# Fitting a minibinder to a charged and greasy sheet

The site on beta-hydroxyacyl-ACP dehydratase from Pseudomonadota posed a problem of mixed chemistry. Its strands displayed methionine, alanine and valine right beside arginine, lysine and glutamate. A binder for such a surface has to cover the nonpolar side chains without stranding their charged neighbors away from water or a polar partner.

Target sequence: MSETSSLQYPIQLSADDILGFLPHRPPMLFIRQATVLAADSFEGTAHWAADNPILAGHFPGCPIVPGAIILEAAAQLAGIGLLAGDPVTRNIEPGHVGMLGAVRKCSFKRPVLPGEDLRITLTCRRMAEKAVLASGTADVGGVEAAALEFMVVYAPESSLLEFISPDSLAKLFRK

Starting minibinder, 70 residues: SKYKEMTVKEFLEYVIKNFPEYKEEAEELLEKVKDGSIKDIELIVPGEGISEEDVEITLPVVLHLLKFNN

Backbone model:
């Protein structure tokens, strides 16, 4: 079986390119652009408009990006980077879904406000064929806002049938 | 080398021997490897020794295998 993974780094991904790597859509798609620097090294930018409905309740009149949403943005970047740039992930058998398997570290040092660009930098350590530990930081204008470490895992989509109807599951993978 | 391969079974046996806090959990998981509920795949672990922190990040990988038959 031939390897099709002779990728040329860096790989630059626009917002439109990202739509091909993630099933996420507004208001839950946060990554505007990404750069795959190597199979295990990714950078990207997250952004939240002031009118993003996720922020309406956090907090009324004082919108601040929740820490859990910063973690979600980092997980989106990891998913993008692994699918676009990591040969081992790209070789995982079709019909697998990536998910957040565990969070090991999540600390926040600065609020992130609507309109700010959050730069996320991740490095990855492969733990097994279907498990990757991602570590990194997020900053606004060079001031660290978060430090993160989490596990991305891949599982057969059929494993979701215990929880999700076949019709609903089919819509997730229509791309 | 900085990292090496170790099977799930080998990893759990190492944990049982070296990490009393995790021994009971690792013994339960090892029985599941033996009965086929967990595939005995290769894990990638530090080559110069497995610390308590390494156990903490590696056990969730084993739990993923059990939960998703993967």
């Amino acid at each position: 079986m031939s390897e099709t993974s002779s990728l040329q780094y860096p790989i630059q991904l626009s917002a439109d390119d990202i739509l091909g790597f993630l099933p996420h859509r507004p208001p839950m798609l946060f990554i505007r652009q990404a750069t795959v620097l190597a199979a295990d090294s990714f950078e990207g930018t997250a952004h939240w408009a002031a009118d993003n409905p996720i922020l309406a309740g956090h907090f009324p009149g004082c919108p601040i990006v929740p820490g859990a949403i910063i973690l979600e943005a980092a997980a989106q970047l990891a998913g993008i980077g692994l699918l676009a740039g990591d040969p081992v992930t790209r070789n995982i058998e079709p019909g697998h879904v990536g998910m957040l398997g565990a969070v090991r570290k999540c600390s926040f040092k600065r609020p992130v406000l609507p309109g700010e660009d959050l730069r996320i930098t991740l490095t990855c350590r492969r733990m097994a064929e279907k498990a990757v530990l991602a570590s990194g930081t997020a900053d606004v204008g060079g001031v660290e806002a978060a430090a993160l470490e989490f596990m991305v895992v891949y599982a057969p989509e059929s494993s979701l049938l215990e929880f999700i109807s076949p019709d609903s599951l089919a819509k997730l993978f229509r791309k | 080398s900085k990292y090496k391969e170790m099977t799930v079974k080998e990893f759990l046996e190492y944990v049982i021997k070296n990490f009393p806090e995790y021994k009971e959990e690792a013994e339960e998981l090892l029985e599941k490897v033996k009965d086929g509920s967990i595939k005995d795949i290769e894990l990638i672990v530090p080559g110069e020794g497995i610390s308590e922190e390494d156990v903490e990040i590696t056990l969730p990988v084993v739990l993923h295998l059990l939960k998703f038959n993967n």

All structures and outcomes here were computed predictions, and binding was never measured. Positions up to 70 below belong to the binder, and higher numbers to the target.

At the start, the binder's third helix laid I57, V61, H64 and F68 across a target patch that included M127, M151, V153 and A155. Binder E53 and D54 formed salt bridges with target R104 and R125, respectively. On the binder's strands, Y3 rested against target R125 and I44 shared a backbone hydrogen bond with target M127.

## The binder's tail and strands

Round 1 combined Y3K, V45A, F68W and N70M, and led to a large loss of predicted affinity. Y3 had leaned on target R125, which V45 only grazed. F68 had covered target M99 and A155, and N70 had hydrogen-bonded to target K130 and the backbone of Y154. The variant could not be placed reliably on the target, and this round alone could not divide the blame.

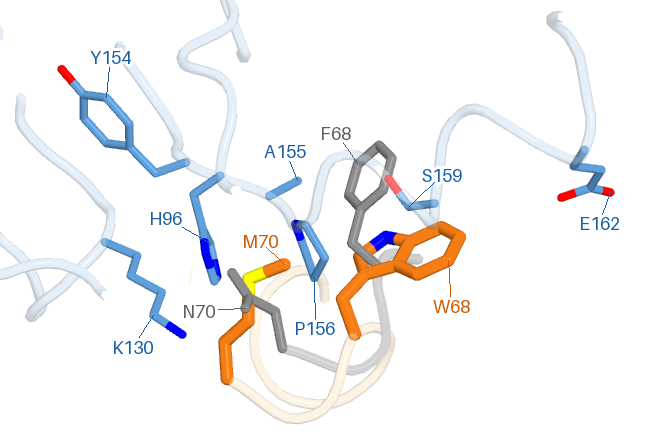
N70M and F68W are shown with old side chains in gray and new ones in orange, near target residues in blue that include K130, Y154 and A155. Here and below, any dashes link polar atoms that lie close in one sampled model; the description keeps to bonds found in a majority of the models.

In round 2, the N70F mutant honestly looked like a wash in the prediction. At the tip of the tail, phenylalanine gave up the asparagine's hydrogen bonds and lay against target K130. Binder H64 lost its bond to the target's Y154 backbone but gained contact with G101. Packing may have offset the lost bonds, and the starting design was kept.

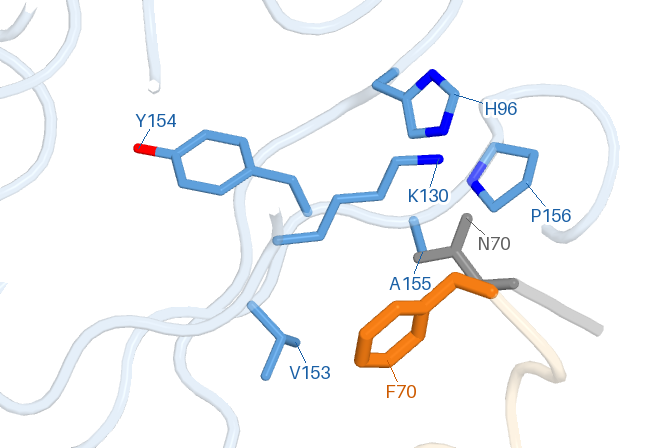
N70F is shown with target H96, K130, Y154 and P156.

For the V45A variant of round 3, the predicted strength of binding shrank sharply. V45, on the second strand, had hardly touched target R125, yet trimming it left no dependable bound structure. Valine favors strands more than alanine does, so it may have supported the binder's own fold. This mutation alone could have accounted for the loss in round 1.

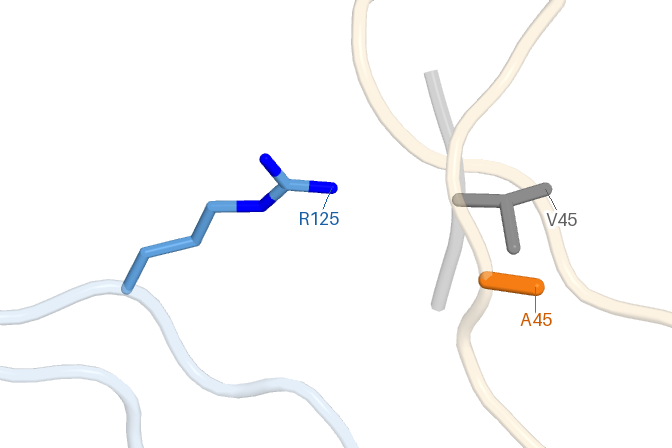
V45A is shown beside target R125, with the variant laid onto the earlier design's pose.

## The central helix and its neighboring strand

Round 4 tested P60I, and the verdict on predicted affinity was an improvement over the best design so far. P60, in the third helix, had made no consistent contact with the target, whereas isoleucine reached target A102 and M151. Covering these nonpolar residues probably helped, and replacing proline, which lacks a backbone NH, may also have steadied the helix. Binder N70 gained a hydrogen bond to target H96 as well. P60I was carried forward.

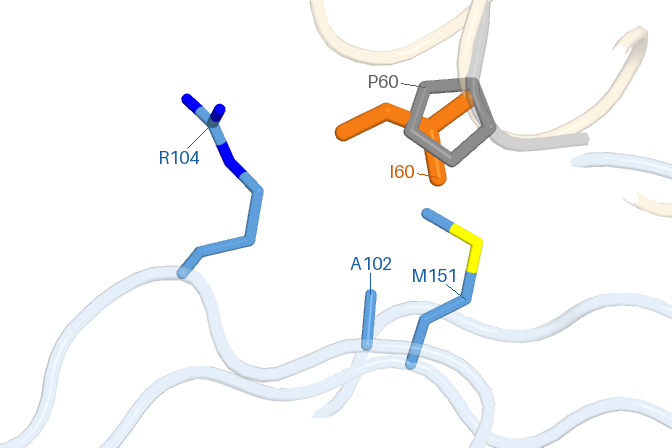
P60I is shown with target A102, R104 and M151.

In round 5, E42A, I44M, P46A and T58W were predicted to render the binder far less potent at binding than the best design so far. I44 had packed against target R126 and M127 while pairing with the M127 backbone. E42, P46 and T58 had only brushed target A128, R125 and M127, respectively. No trustworthy complex emerged. The strand mutations might have disturbed the pairing, but their effect could not be separated from the tryptophan's.

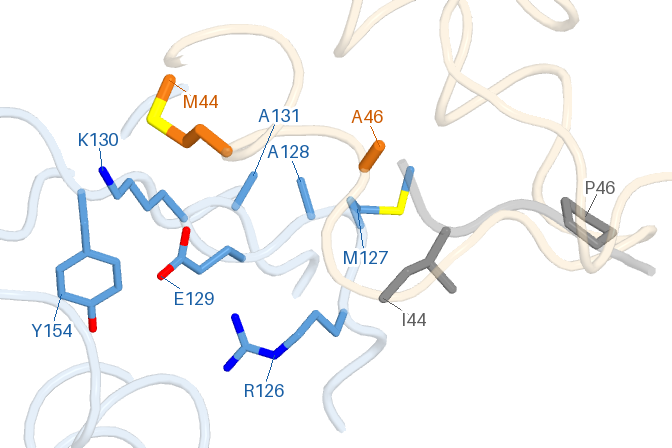
I44M and P46A, with the variant laid onto the earlier design's pose, are shown near target R126, M127 and A128.

What happened to predicted binding with Y3S, I44Q, I60D and F68I in round 6 was that it went down steeply. S3 lost touch with target R125, and I68 kept target A155 but let go of M99 and S159. Q44 preserved the strand's contacts. D60 traded packing against target A102 and M151 for a salt bridge to R104, while binder E53 lost its own bridge to that arginine. Reduced nonpolar coverage was a plausible cause, though no mutation was isolated.

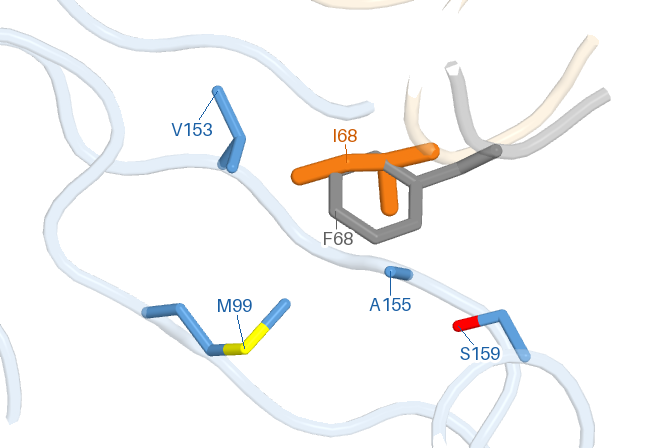
F68I is shown with target M99, V153, A155 and S159.

Round 7 brought Y3E, E42D, E53R and F68D, and with them a loss of predicted affinity. Reversing the charge at position 53 created a salt bridge to target E149, but put a positive group near target R104 and R125. E3 and D68 lost the packing that the aromatic rings had supplied, D42 remained at the fringe of target A128, and binder N70 lost its bonds to target H96 and K130. Both repulsion and lost packing could have contributed.

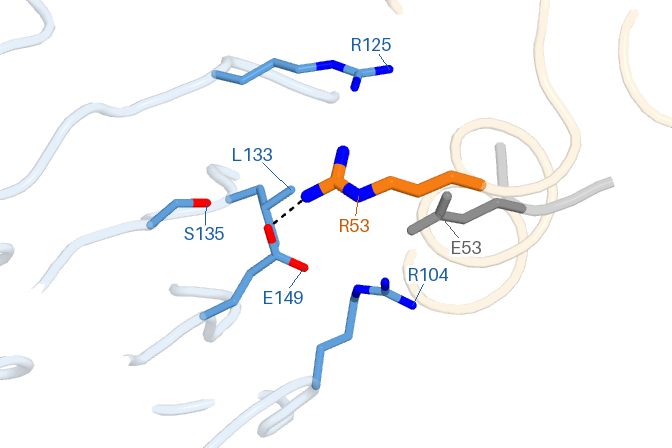
E53R is shown with target R104, R125 and E149.

The round 8 mutant, with F11V, I57D, T58Y and L65Q, frankly looked like a long step backward in the prediction. Only I57 had been firmly engaged, against target R104, M127 and L133. T58 had skimmed target M127, while F11 and L65 had no lasting target contact. The variant's placement was too uncertain to interpret. Burying an aspartate could have been costly, as could shrinking F11 in the binder's first helix.

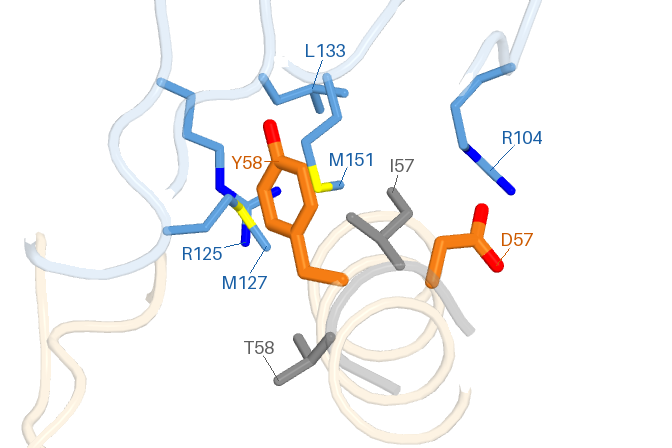
I57D and T58Y are shown near target R104, M127 and L133, with the variant laid onto the earlier design's pose.

For the D54Y variant of round 9, the modelled strength of binding shrank drastically. Tyrosine removed the negative charge that had paired with target R125 and added a bulky ring, and the binder no longer settled into a reliable position. This single mutation suggested that the salt bridge was an anchor, although crowding by the ring was also possible.

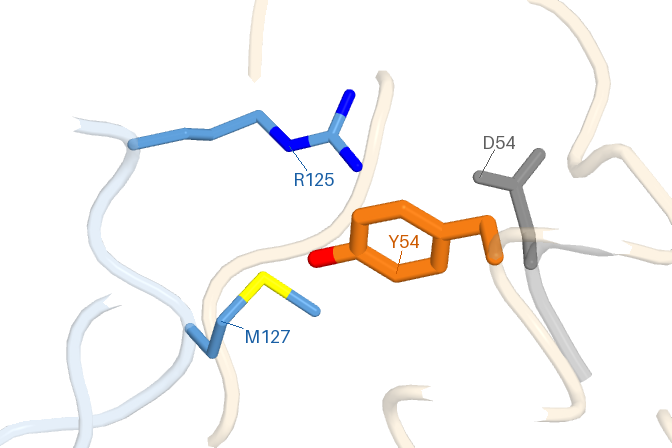
D54Y is shown with target R125 and M127.

## The rim of the interface

For K67L in round 10, computed affinity registered a decline from the best design so far. Neither lysine nor leucine held a steady target contact from this spot late in the third helix. Elsewhere, binder I57 slipped off target L133, and N70 lost its bond to target H96 and its packing against K130. Contacts at position 67 itself did not explain the result.

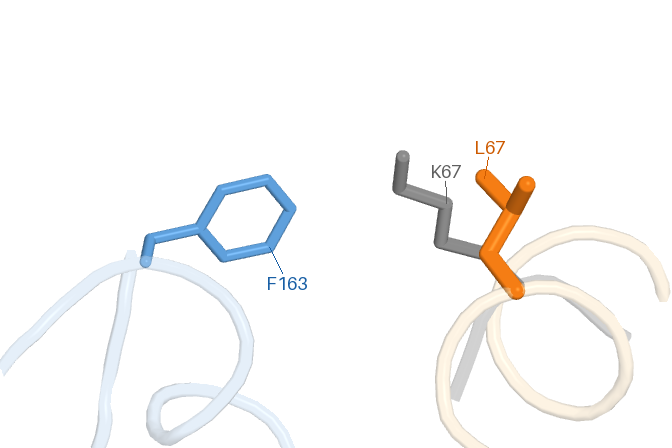
K67L is shown with target F163.

In round 11, L43F was expected to render the binder much less potent at binding the target. L43 had made only glancing contact with target M127 and A128, and the variant had no convincing bound arrangement. Because the position lay next to I44, the larger ring may have distorted the strand that paired with the target.

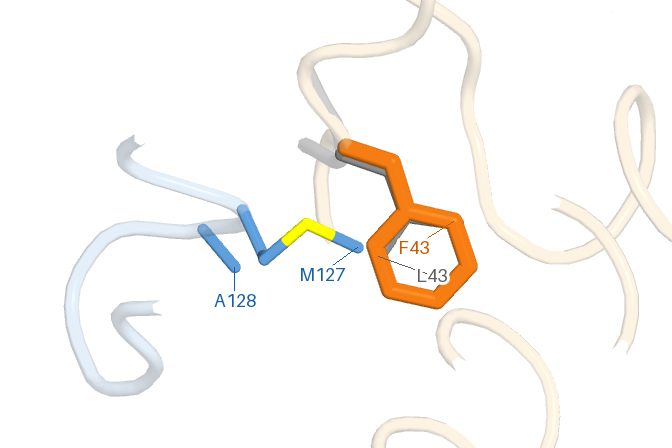
L43F is shown with target M127 and A128.

What happened to modelled binding with I41L in round 12 was that it went down. In the loop before the second strand, leucine lost isoleucine's faint contact with target A128. Binder N70 also lost its hold on target H96 and K130. Moving a side-chain branch may have shifted how the binder sat, but the local contacts offered little explanation.

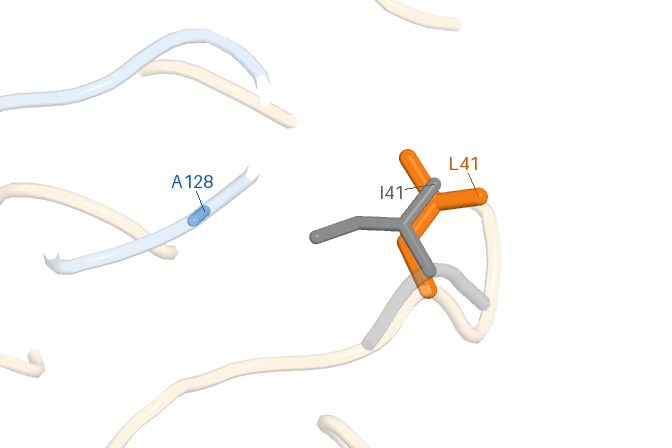
I41L is shown with target A128.

## The helix face and the loop beyond it

Round 13 tried I60V, which gave parity in predicted affinity. The shorter valine kept contact with target M151 but no longer reached A102. This implied that the benefit in round 4 owed more to covering M151, or to removing proline, than to touching A102. I60 stayed in the design.

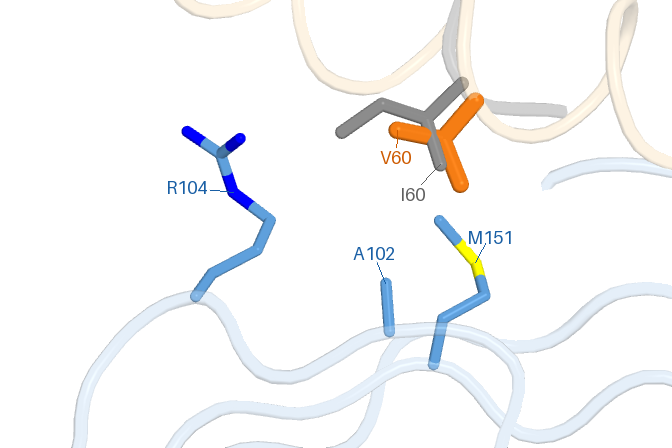
I60V is shown with target A102, R104 and M151.

In round 14, the mutant carrying I44Y, I57W, T58W and N70Q looked like a step backward in the prediction. W57 spread across target A102, V103, R104, L133 and M151, and W58 settled on M127. Y44 kept its backbone bond to target M127 but stopped packing against it, Q70 lost the tail's contacts, and binder E53 lost its bridge to target R104. Broader coverage by the tryptophans did not carry the combination, and the individual effects remained unknown.

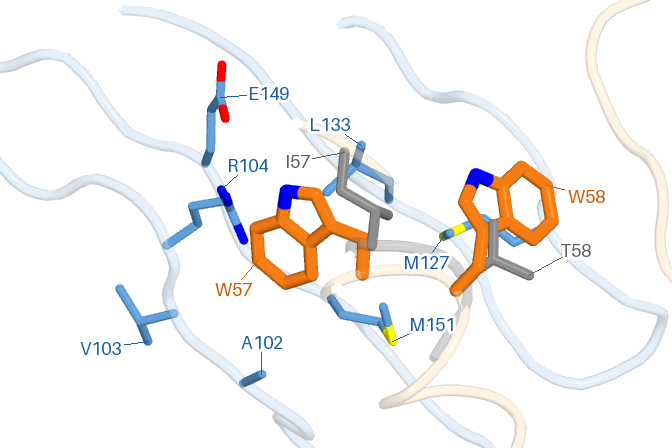
I57W and T58W are shown with target residues including R104, M127, L133 and M151.

For I57N in round 15, computed affinity registered an improvement over the best design so far. Isoleucine had pressed against target R104, M127 and L133. Asparagine retained the M127 contact and hydrogen-bonded to R104, while binder I60 gained packing against that arginine and E53 lost its bridge to it. A small, neutral amide apparently suited this boundary between charged and nonpolar surface. Aspartate and tryptophan had appeared here only alongside other mutations, so they offered no clean comparison. I57N was carried forward with P60I.

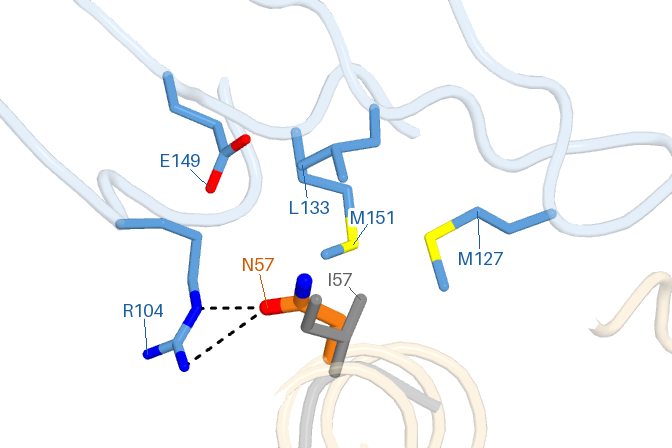
I57N is shown with target R104, M127, L133, E149 and M151.

In round 16, L65E was predicted to leave the binder about as potent at binding as the best design so far. Neither side chain engaged the target steadily, which may explain why this helix position tolerated a charge. Binder N69 gained a hydrogen bond to the target's Y154 backbone without evident benefit, and the variant was not adopted.

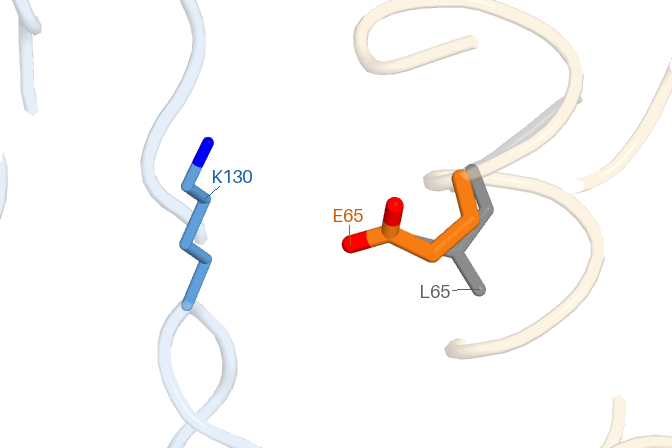
L65E is shown with target K130.

What happened to predicted binding with E42P, T58F, V62I and L65E in round 17 was that it went up. F58 lay against target M127, which threonine had only skimmed, while binder I44 gave up packing there. P42 grazed target A128, E65 grazed K130, and I62 had no steady target contact. Binder N69 again bonded to the target's Y154 backbone. Aromatic rings pack well against methionine, making F58 a plausible contributor, but it was not tested alone, and other rings at this position had appeared in losing combinations. All four mutations were carried forward.

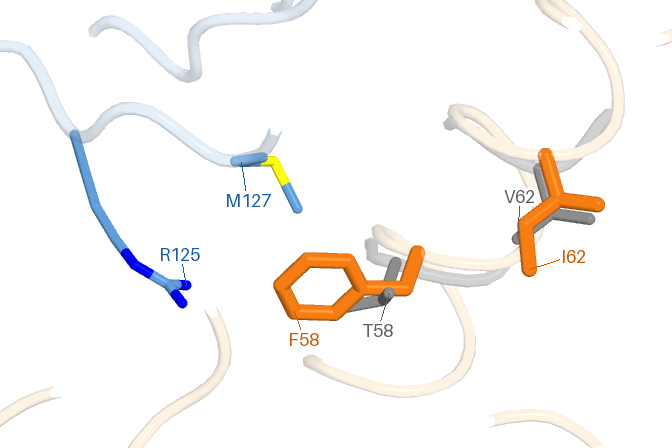
T58F and V62I are shown with target R125 and M127.

Round 18 introduced N69M and produced a loss of predicted affinity. In the loop after the helix, N69 had hydrogen-bonded to target K130 and the backbone of Y154. Methionine, which lacks the side-chain amide, made no lasting contact, so the loss of those bonds was the likely cause. N69 was retained.

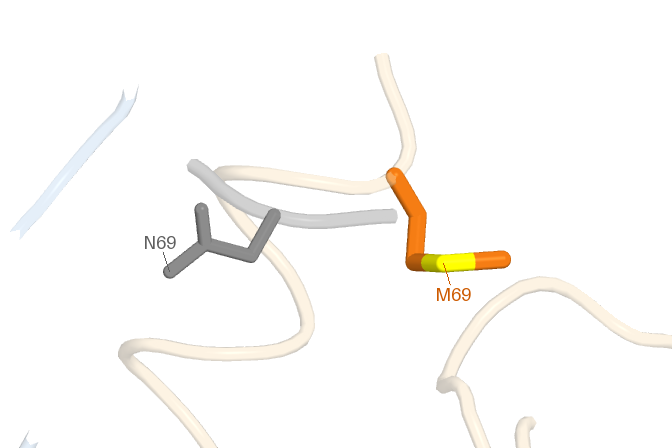
N69M is shown with the old binder laid onto the new pose and no target residue close enough to be drawn.

## The interface as a whole

The best design overall came from round 17. It carried E42P, I57N, T58F, P60I, V62I and L65E, was predicted to bind far better than the start, and had a confidently modelled interface.

Its sequence: SKYKEMTVKEFLEYVIKNFPEYKEEAEELLEKVKDGSIKDIPLIVPGEGISEEDVENFLIVILHELKFNN

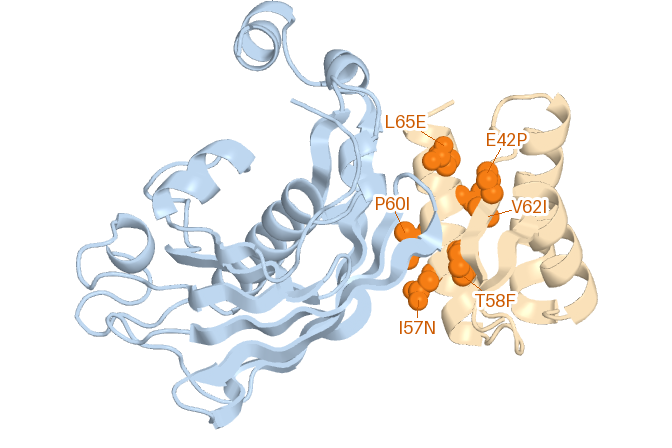
The whole final complex is shown with the target in pale blue, the binder in pale orange, and side chains that differ from the start as orange spheres.

The predictions favored a nonpolar helix face over the target's methionines, with F58 on target M127, isoleucine or valine at binder position 60 on M151, and V61 touching both. Binder H64 and F68 extended that face to target V153 and A155.

Around it, they favored polar groups matched to their partners: aspartate at 54 for target R125, asparagine at 57 for R104, and asparagine at 69 for K130 and the Y154 backbone. In the final model, binder E53, E56 and K67 also formed salt bridges with target K105, R104 and E162, respectively. Alongside the helix, Y3 and P46 rested on target R125, and the I44 backbone paired with M127.

The predictions argued against trading D54, K67 or N69 for uncharged, greasier side chains and, less certainly, against acids at 60 or 68. They also favored leaving I41, L43 and V45 alone, since even modest changes to these lightly contacting aliphatic residues weakened predicted binding.